Translation initiation factor IF-1 from Burkholderiaceae, a small protein that helps start bacterial protein synthesis, was the target. Its site was a largely hydrophobic patch of β-strands and adjoining loops, bordered by charged side chains.

The target sequence was: MAKEELIELDGIVDEVLPDSRYRVTLDNGVVVGAYASGRMRKNHIRILAGDRVTLELSVYDLTKGRINFRHKDERAGGGAPRAPMRRR

The starting binder was a 121-residue nanobody (VHH): QVQLQESGGGLVQPGGSLRLSCAASGFISSKDQLSWVRQAPGEGREWVSTINLKDGRRYYADSVEGRFTIARDNVKNTLYLLMDSLKSDDTAVYYCARYIEIDYFDFKLYWGQGTQVTVSS

Computed backbone of the complex, before any changes:
Amino acid sequence: MAKEELIELDGIVDEVLPDSRYRVTLDNGVVVGAYASGRMRKNHIRILAGDRVTLELSVYDLTKGRINFRHKDERAGGGAPRAPMRRR
Amino acid sequence: QVQLQESGGGLVQPGGSLRLSCAASGFISSKDQLSWVRQAPGEGREWVSTINLKDGRRYYADSVEGRFTIARDNVKNTLYLLMDSLKSDDTAVYYCARYIEIDYFDFKLYWGQGTQVTVSS
Repeated sequence: MAKEELIELDGIVDEVLPDSRYRVTLDNGVVVGAYASGRMRKNHIRILAGDRVTLELSVYDLTKGRINFRHKDERAGGGAPRAPMRRR
Repeated sequence: QVQLQESGGGLVQPGGSLRLSCAASGFISSKDQLSWVRQAPGEGREWVSTINLKDGRRYYADSVEGRFTIARDNVKNTLYLLMDSLKSDDTAVYYCARYIEIDYFDFKLYWGQGTQVTVSS
């Protein structure tokens, strides 16, 4: 049974604010206030403007999200690599 | 006092079209964000579309992209959702939502009362 009504949405960090707070533009275009999860703060995970993140939002408060993951595989949702393929 | 009033819902056949309107009270700032959200019977709320008033960019859920168009009339303070090629899965109560920025981190979210869209043969 559903215990909490949470949704996960991805977005891009627009601005880093004091006290581990952030402005994030979600992929759906909505800008929300976000804060780092306790795990991310405990592990000192750095979140910078332009980073792609995953947020948890409560269906009861869609103006705030908790960042639970920072995507490292492609910066800023990155374009395909443009460098020529280098052969050894 | 922020008020939002939806209208334009109704019963329509599959493949049909509707235009929803959302009249907003007061001044709409370029910092505001306006969205359509829908809720089918027995389901949670599903985001449909957003317009960012700062840059005019429009966003759509995958389920409606290519069929729905969000638009705004700045003079009338009215948000529209133009719905084409309607399917039974589009049956829901449609709400407009307005995010008002209080400061850089805090927003207030206001909802309209909703308008029913029913797609049935």

Residues are numbered sequentially along each chain, not by an antibody scheme, and belong to the binder unless marked as the target's. All structures, and all judgments of whether binding rose, fell or held, were computed rather than measured.

In the starting model, Q33 of CDR1 lay against target V30 and V31, while framework W47 and CDR2 residues T50 and Y59 gathered around target N28 and G29. CDR3 covered the surface from target L17 and R23 across to target L62, T63 and K64. Each mutant was made from the running best, initially this design, and compared with it.

With K54R+R57K+D106N, the modelled interaction got stronger, and the mutant became the running best. In CDR3, the salt bridge from D106 to target K64 gave way to a hydrogen bond from the neutral N106. In CDR2, R54 approached the like-charged target R23, where K54 had made no lasting contact, and position 57 stayed free. Y104 also gained contact with target E15. These changes did not clearly explain the gain, and no edit could be credited alone.

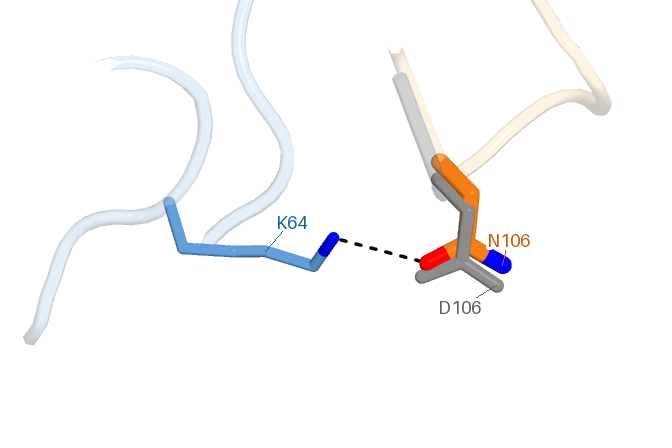
D106N is shown beside target K64, with the old side chain in gray, the new one in orange and the target residue in blue. Dashes in these pictures mark polar contacts in a single prediction; the text goes by what most predictions agree on, which may be fewer bonds.

Y59Q+F105N was predicted to be severely damaging, and no reliable complex could be modelled. Y59 had rested on target N28 and G29, and F105 had sat among target L17, R21, G33, A34 and K64. Smaller, polar amides probably could not replace the broad packing surfaces of these rings, although the two losses were not separated.

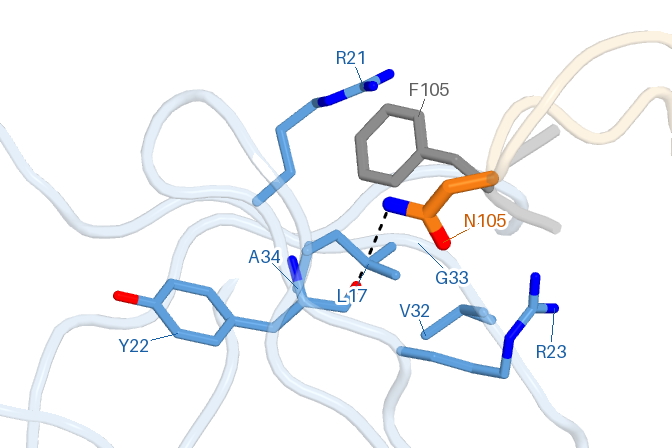
F105N is shown with target L17, R21, G33, A34 and their neighbours.

The predicted effect of K57E+F107M was positive, and both edits were carried forward. Position 57 had no stable partner with either charge. M107 kept the phenylalanine's contacts with target V31 and T63 but not with target V32, and Y104 stopped packing against target R23. A flexible methionine may have fitted this surface more comfortably, or the charge reversal may have suited a target rich in basic residues, but the contacts established neither explanation.

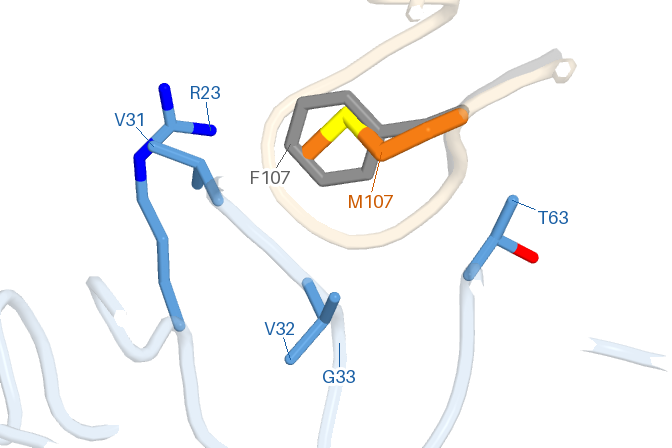
F107M is shown against target V31, V32 and T63.

For Y59R+Y99L+L109G, the modelled interaction got much weaker, leaving the binder without a dependable placement. The edits altered three packing sites at once: Y59 on target N28 and G29, Y99 on target V30 and T63, and L109 on target L62. Losing two rings and a leucine side chain plausibly removed too much nonpolar surface, and glycine may also have loosened CDR3.

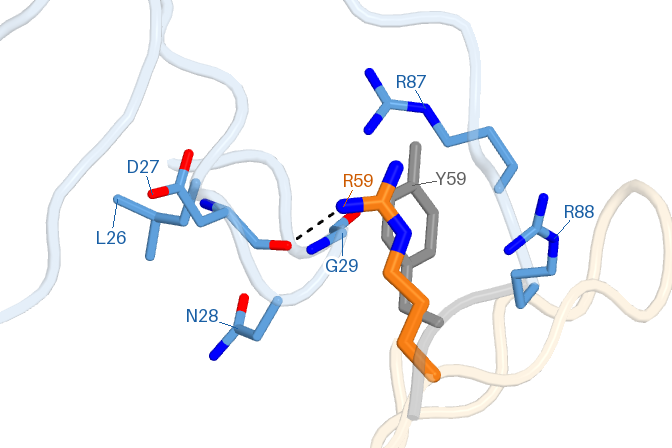
Y59R is shown next to target D27, N28 and G29.

N52Y+Y59D+F105M had a strongly negative predicted effect and yielded no trustworthy binding geometry. In the running best, N52 hydrogen-bonded to the backbone of target G29, Y59 covered the same turn, and F105 reached target Y35 as well as its earlier partners. Tyrosine may have crowded the turn, aspartate may have been repelled by target D27, and methionine lacked the flat face of F105. Any of these could have contributed.

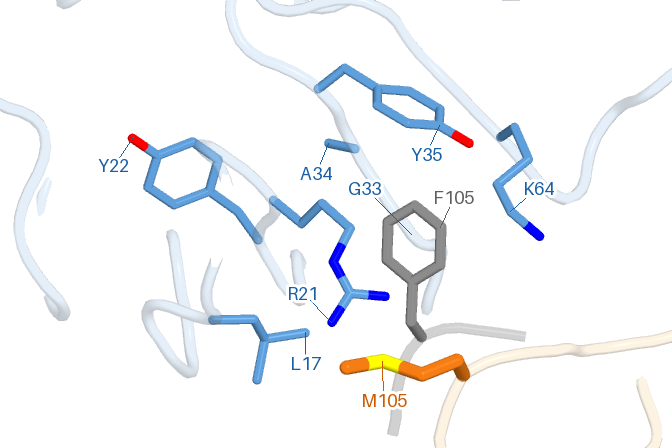
F105M, overlaid on the earlier design's pose, is shown among target L17, R21, Y35 and K64.

The mutant N106D+M107F+L109E was predicted to be highly damaging, and its position on the target was uncertain. Two edits restored starting residues, D106 near target K64 and F107 near target V31 and T63, that had previously been compatible with a defined complex. Suspicion therefore fell mainly on L109E, which put a carboxylate where leucine had met the hydrophobic target L62, though it was not tested alone.

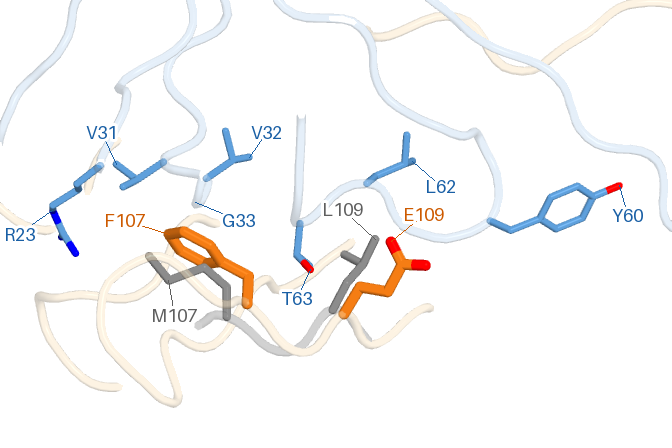
M107F+L109E, overlaid on the earlier design's pose, is shown with target V31, V32, L62 and T63.

With E101L+F105V+N106Y, the modelled interaction became far weaker, and no convincing arrangement emerged. Leucine could not maintain the salt bridge from E101 to target R23. Valine was probably too short to fill the space occupied by F105, and a bulky tyrosine replaced the amide that had bonded to target K64. Their individual costs remained unresolved.

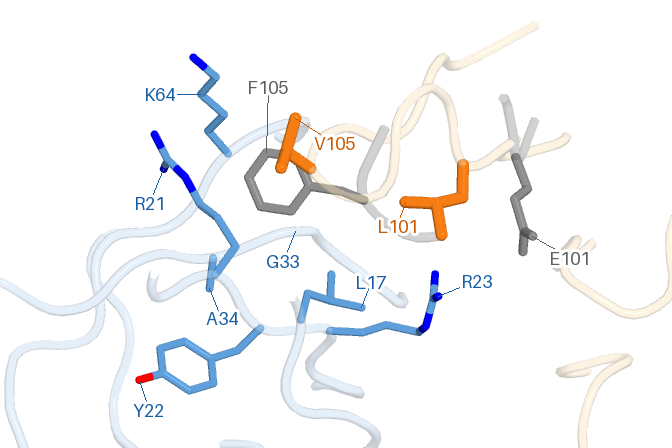
E101L+F105V is shown with target L17, R21, R23 and K64.

The predicted effect of Q33Y+M107Y+L109S was sharply negative, with no well-defined complex. Q33 had hydrogen-bonded to the backbone of target V31, and both Q33 and M107 had leaned on that valine. Two tyrosines may have overcrowded this stretch of strand, while the small, polar serine offered little to target L62.

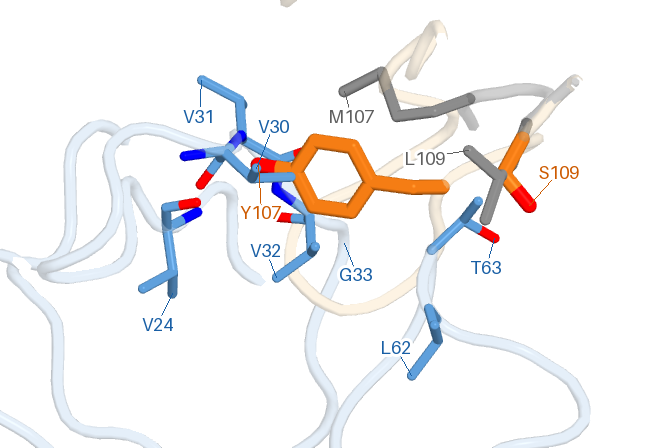
M107Y+L109S, overlaid on the earlier design's pose, is shown near target V31, V32, L62 and T63.

Y104K was predicted to be advantageous, and this mutant became the running best. The tyrosine had lain against target E15 and hydrogen-bonded through its own backbone to target R23. Lysine kept both interactions, added a salt bridge to target E15 and packed against target L17. It appeared to suit this edge of the site because its methylene chain could cover the leucine while its charged tip reached the glutamate.

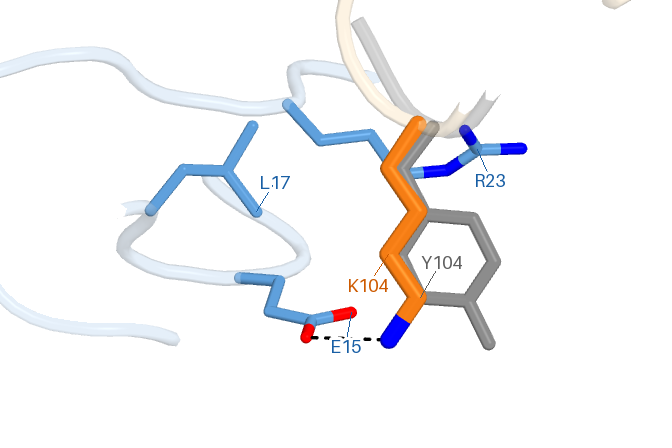
Y104K is shown with target E15, L17 and R23.

Y99N was predicted to be tolerated, but brought no clear gain and was not kept. The ring's contacts with target V30 and T63 were exchanged for a hydrogen bond to the backbone of target V31. The new bond may have offset the lost packing, suggesting that an aromatic residue was not essential here.

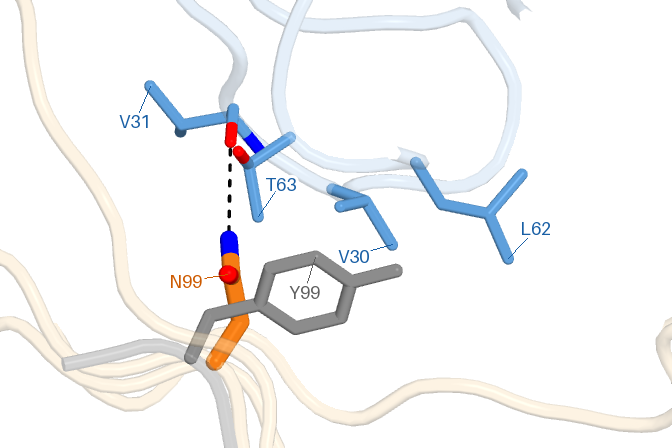
Y99N is shown beside target V30, V31, L62 and T63.

K104S+F105R+M107W made the modelled interaction much weaker, and the binder could not be placed with confidence. Serine was too short and lacked the charge to reproduce the salt bridge with target E15. Arginine at 105 would have brought positive charge near target R21 and K64, and tryptophan may have been too large for the methionine's place against target V31, V32 and T63.

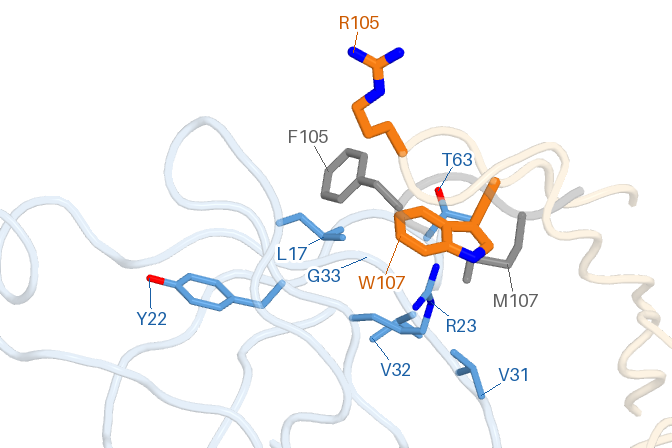
F105R+M107W is shown with target L17, R23, V31, V32 and T63.

K104G on its own was predicted to be very damaging. Glycine lost the salt bridge to target E15 and only grazed target L17 and R23. The salt bridge from E101 to target R23 also disappeared, as did a hydrogen bond that the F105 backbone made to target K64 in the running best. These wider losses suggested that lysine helped to hold the CDR3 loop in shape, or that glycine made it too flexible.

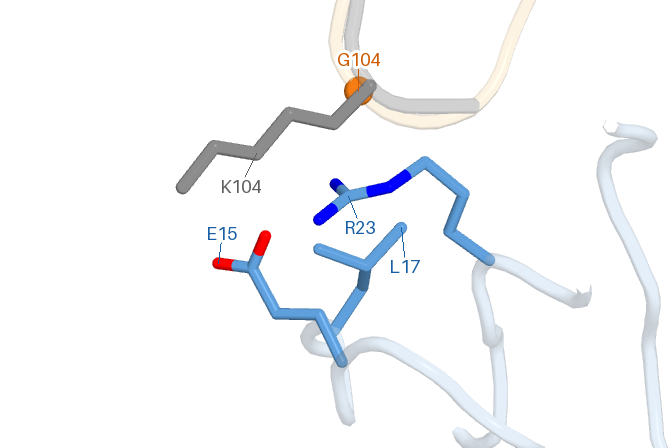
K104G is shown next to target E15, L17 and R23.

For S35M+R54K+F105W, the predicted effect was strongly negative. Position 35 only brushed target V30 before and after, and K54 no longer stayed near target R23. W105 kept most of the phenylalanine's partners but hydrogen-bonded to the backbone of target A34 instead of packing against it. Q33 and Y99 gained bonds to the target backbone, whereas T50 lost its hold on target N28 and G29. A larger side chain at 35 or 105 may have shifted the binder, at a cost the new bonds did not repay.

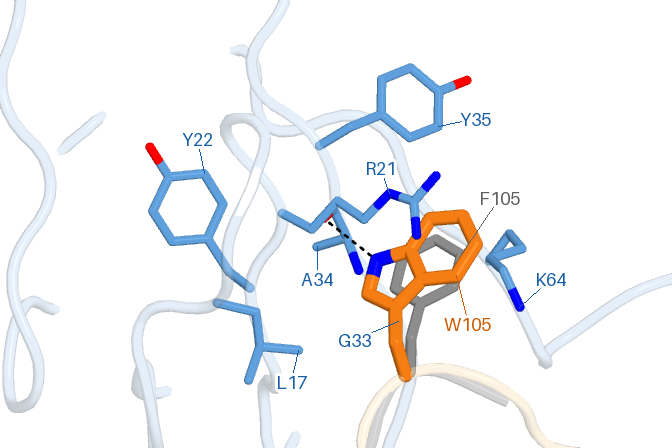
F105W is shown among target L17, R21, G33, A34 and K64.

The modelled interaction got far weaker with K104W. Tryptophan retained the backbone hydrogen bond to target R23 but lost the lysine's contacts with target E15 and L17, and the F105 backbone again let go of target K64. Bulk and hydrophobicity were apparently no substitute for a slender, positively charged side chain.

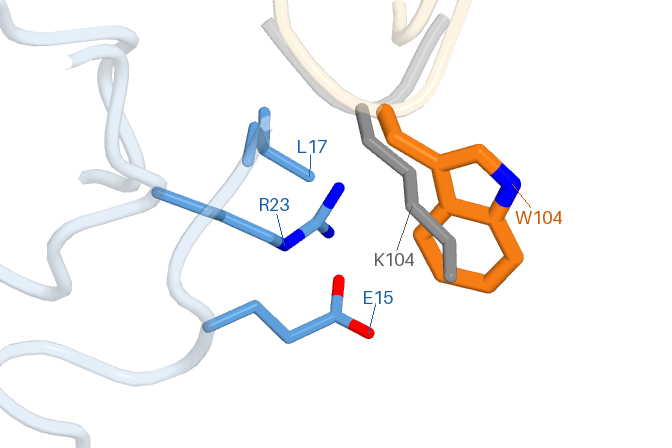
K104W is shown beside target E15, L17 and R23.

N52R+Y99Q+K104A was predicted to be severely damaging. Alanine still touched target L17 and kept the backbone bond to target R23, but lost target E15. Q99 traded the tyrosine's packing for a bond to the backbone of target V31, and R52, like N52 in the running best, made only glancing contacts. Framework Q39 and R45 reached target Y60 while T50 and L109 lost their partners, suggesting that the binder had tilted. The missing salt bridge was a likely contributor, though not an isolated one.

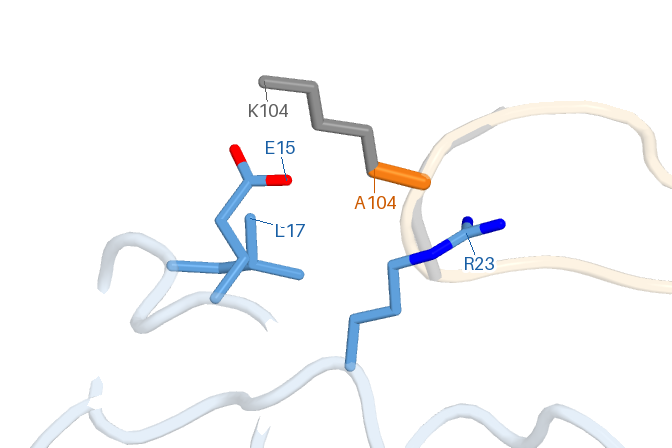
K104A is shown with target E15, L17 and R23.

R54K alone left the modelled interaction essentially unchanged, and the running best kept R54. Lysine withdrew the positive charge from beside target R23 without finding a stable partner. This implied that position 54 mattered little, and that the predicted cost of S35M+R54K+F105W had probably come from one or both of its other edits.

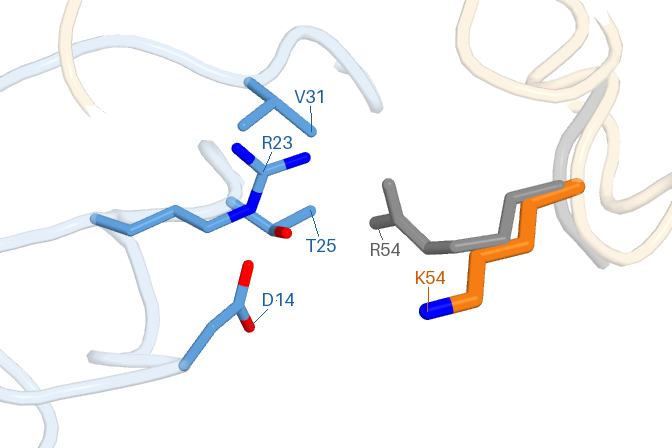
R54K is shown near target D14, R23, T25 and V31.

K108T+L109I had a negative predicted effect. Position 108 only skimmed target T63 with either residue. I109 kept contact with target L62 and also reached target T63, which Y99 ceased to touch. Two β-branched residues may have disturbed the base of CDR3, but the contacts gave no clear cause.

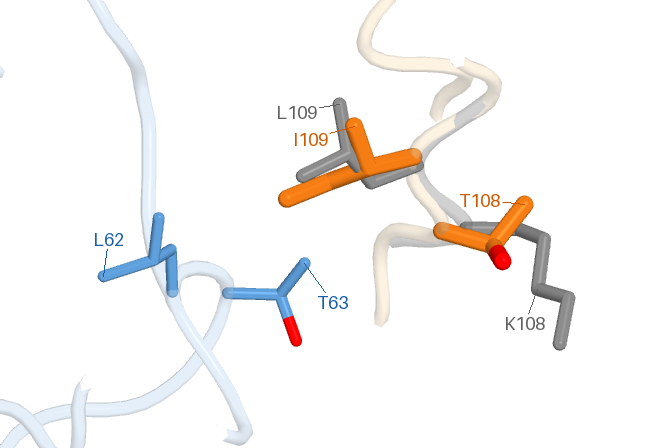
K108T+L109I is shown against target L62 and T63.

With Y99R+F105E, the modelled interaction got much weaker, and no credible complex was obtained. Both edits replaced a ring with a charge. Although target R21 and K64 were close to position 105, glutamate was probably ill-suited to burial against target L17, G33 and A34. Arginine beside target V30 may have added to the penalty.

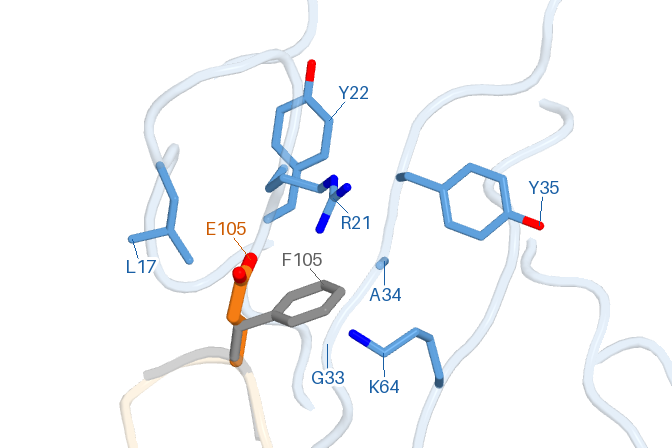
F105E is shown among target L17, R21, G33, A34 and K64.

Y99Q+K104G+M107F was predicted to be highly damaging. Q99 bonded to the backbones of target V31 and L62 and still touched target T63, while F107 met the same residues as methionine had. G104, however, lost target E15 and L17, and the hydrogen bonds from F105 to target K64 and from T50 to target N28 disappeared. Given its effect alone, K104G could have accounted for the outcome.

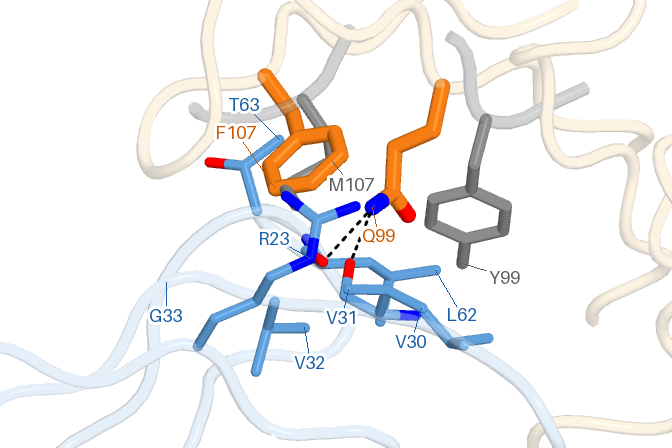
Y99Q+M107F is shown with target V30, V31, V32, L62 and T63.

The overall best design was the one obtained with Y104K. It carried K54R+R57E+Y104K+D106N+F107M relative to the start, its modelled interaction was much stronger, and its interface was predicted with confidence.

Its sequence was: QVQLQESGGGLVQPGGSLRLSCAASGFISSKDQLSWVRQAPGEGREWVSTINLRDGERYYADSVEGRFTIARDNVKNTLYLLMDSLKSDDTAVYYCARYIEIDKFNMKLYWGQGTQVTVSS

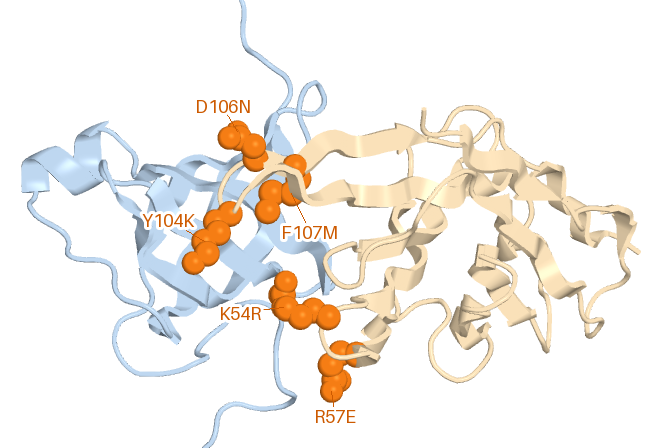
The whole final complex is shown with the target in pale blue, the binder in pale orange and the side chains that differ from the start as orange spheres.

Overall, the predictions favored an interface carried by CDR3. The clearest preference was for lysine at 104, lying along target L17 and pairing with target E15. Around it, the favored design had phenylalanine at 105 between target L17 and K64, glutamate at 101 opposite target R23, and leucine at 109 on target L62. Q33 and T50 bonded to the target backbone, and the aromatic W47 and Y59 covered the turn at target N28. Support for these surrounding residues came from contacts and combined edits, as did that for asparagine at 106 and methionine at 107. Position 54 accepted either arginine or lysine, and position 99 either tyrosine or asparagine.

The predictions argued directly against glycine or tryptophan at 104. Less directly, they argued against replacing F105, Y59 or L109, since every mutant that did so fared worse, and against adding bulk near target V31. They favored closely fitted nonpolar side chains over the strands, with complementary charges reaching target E15 and R23 at the rim.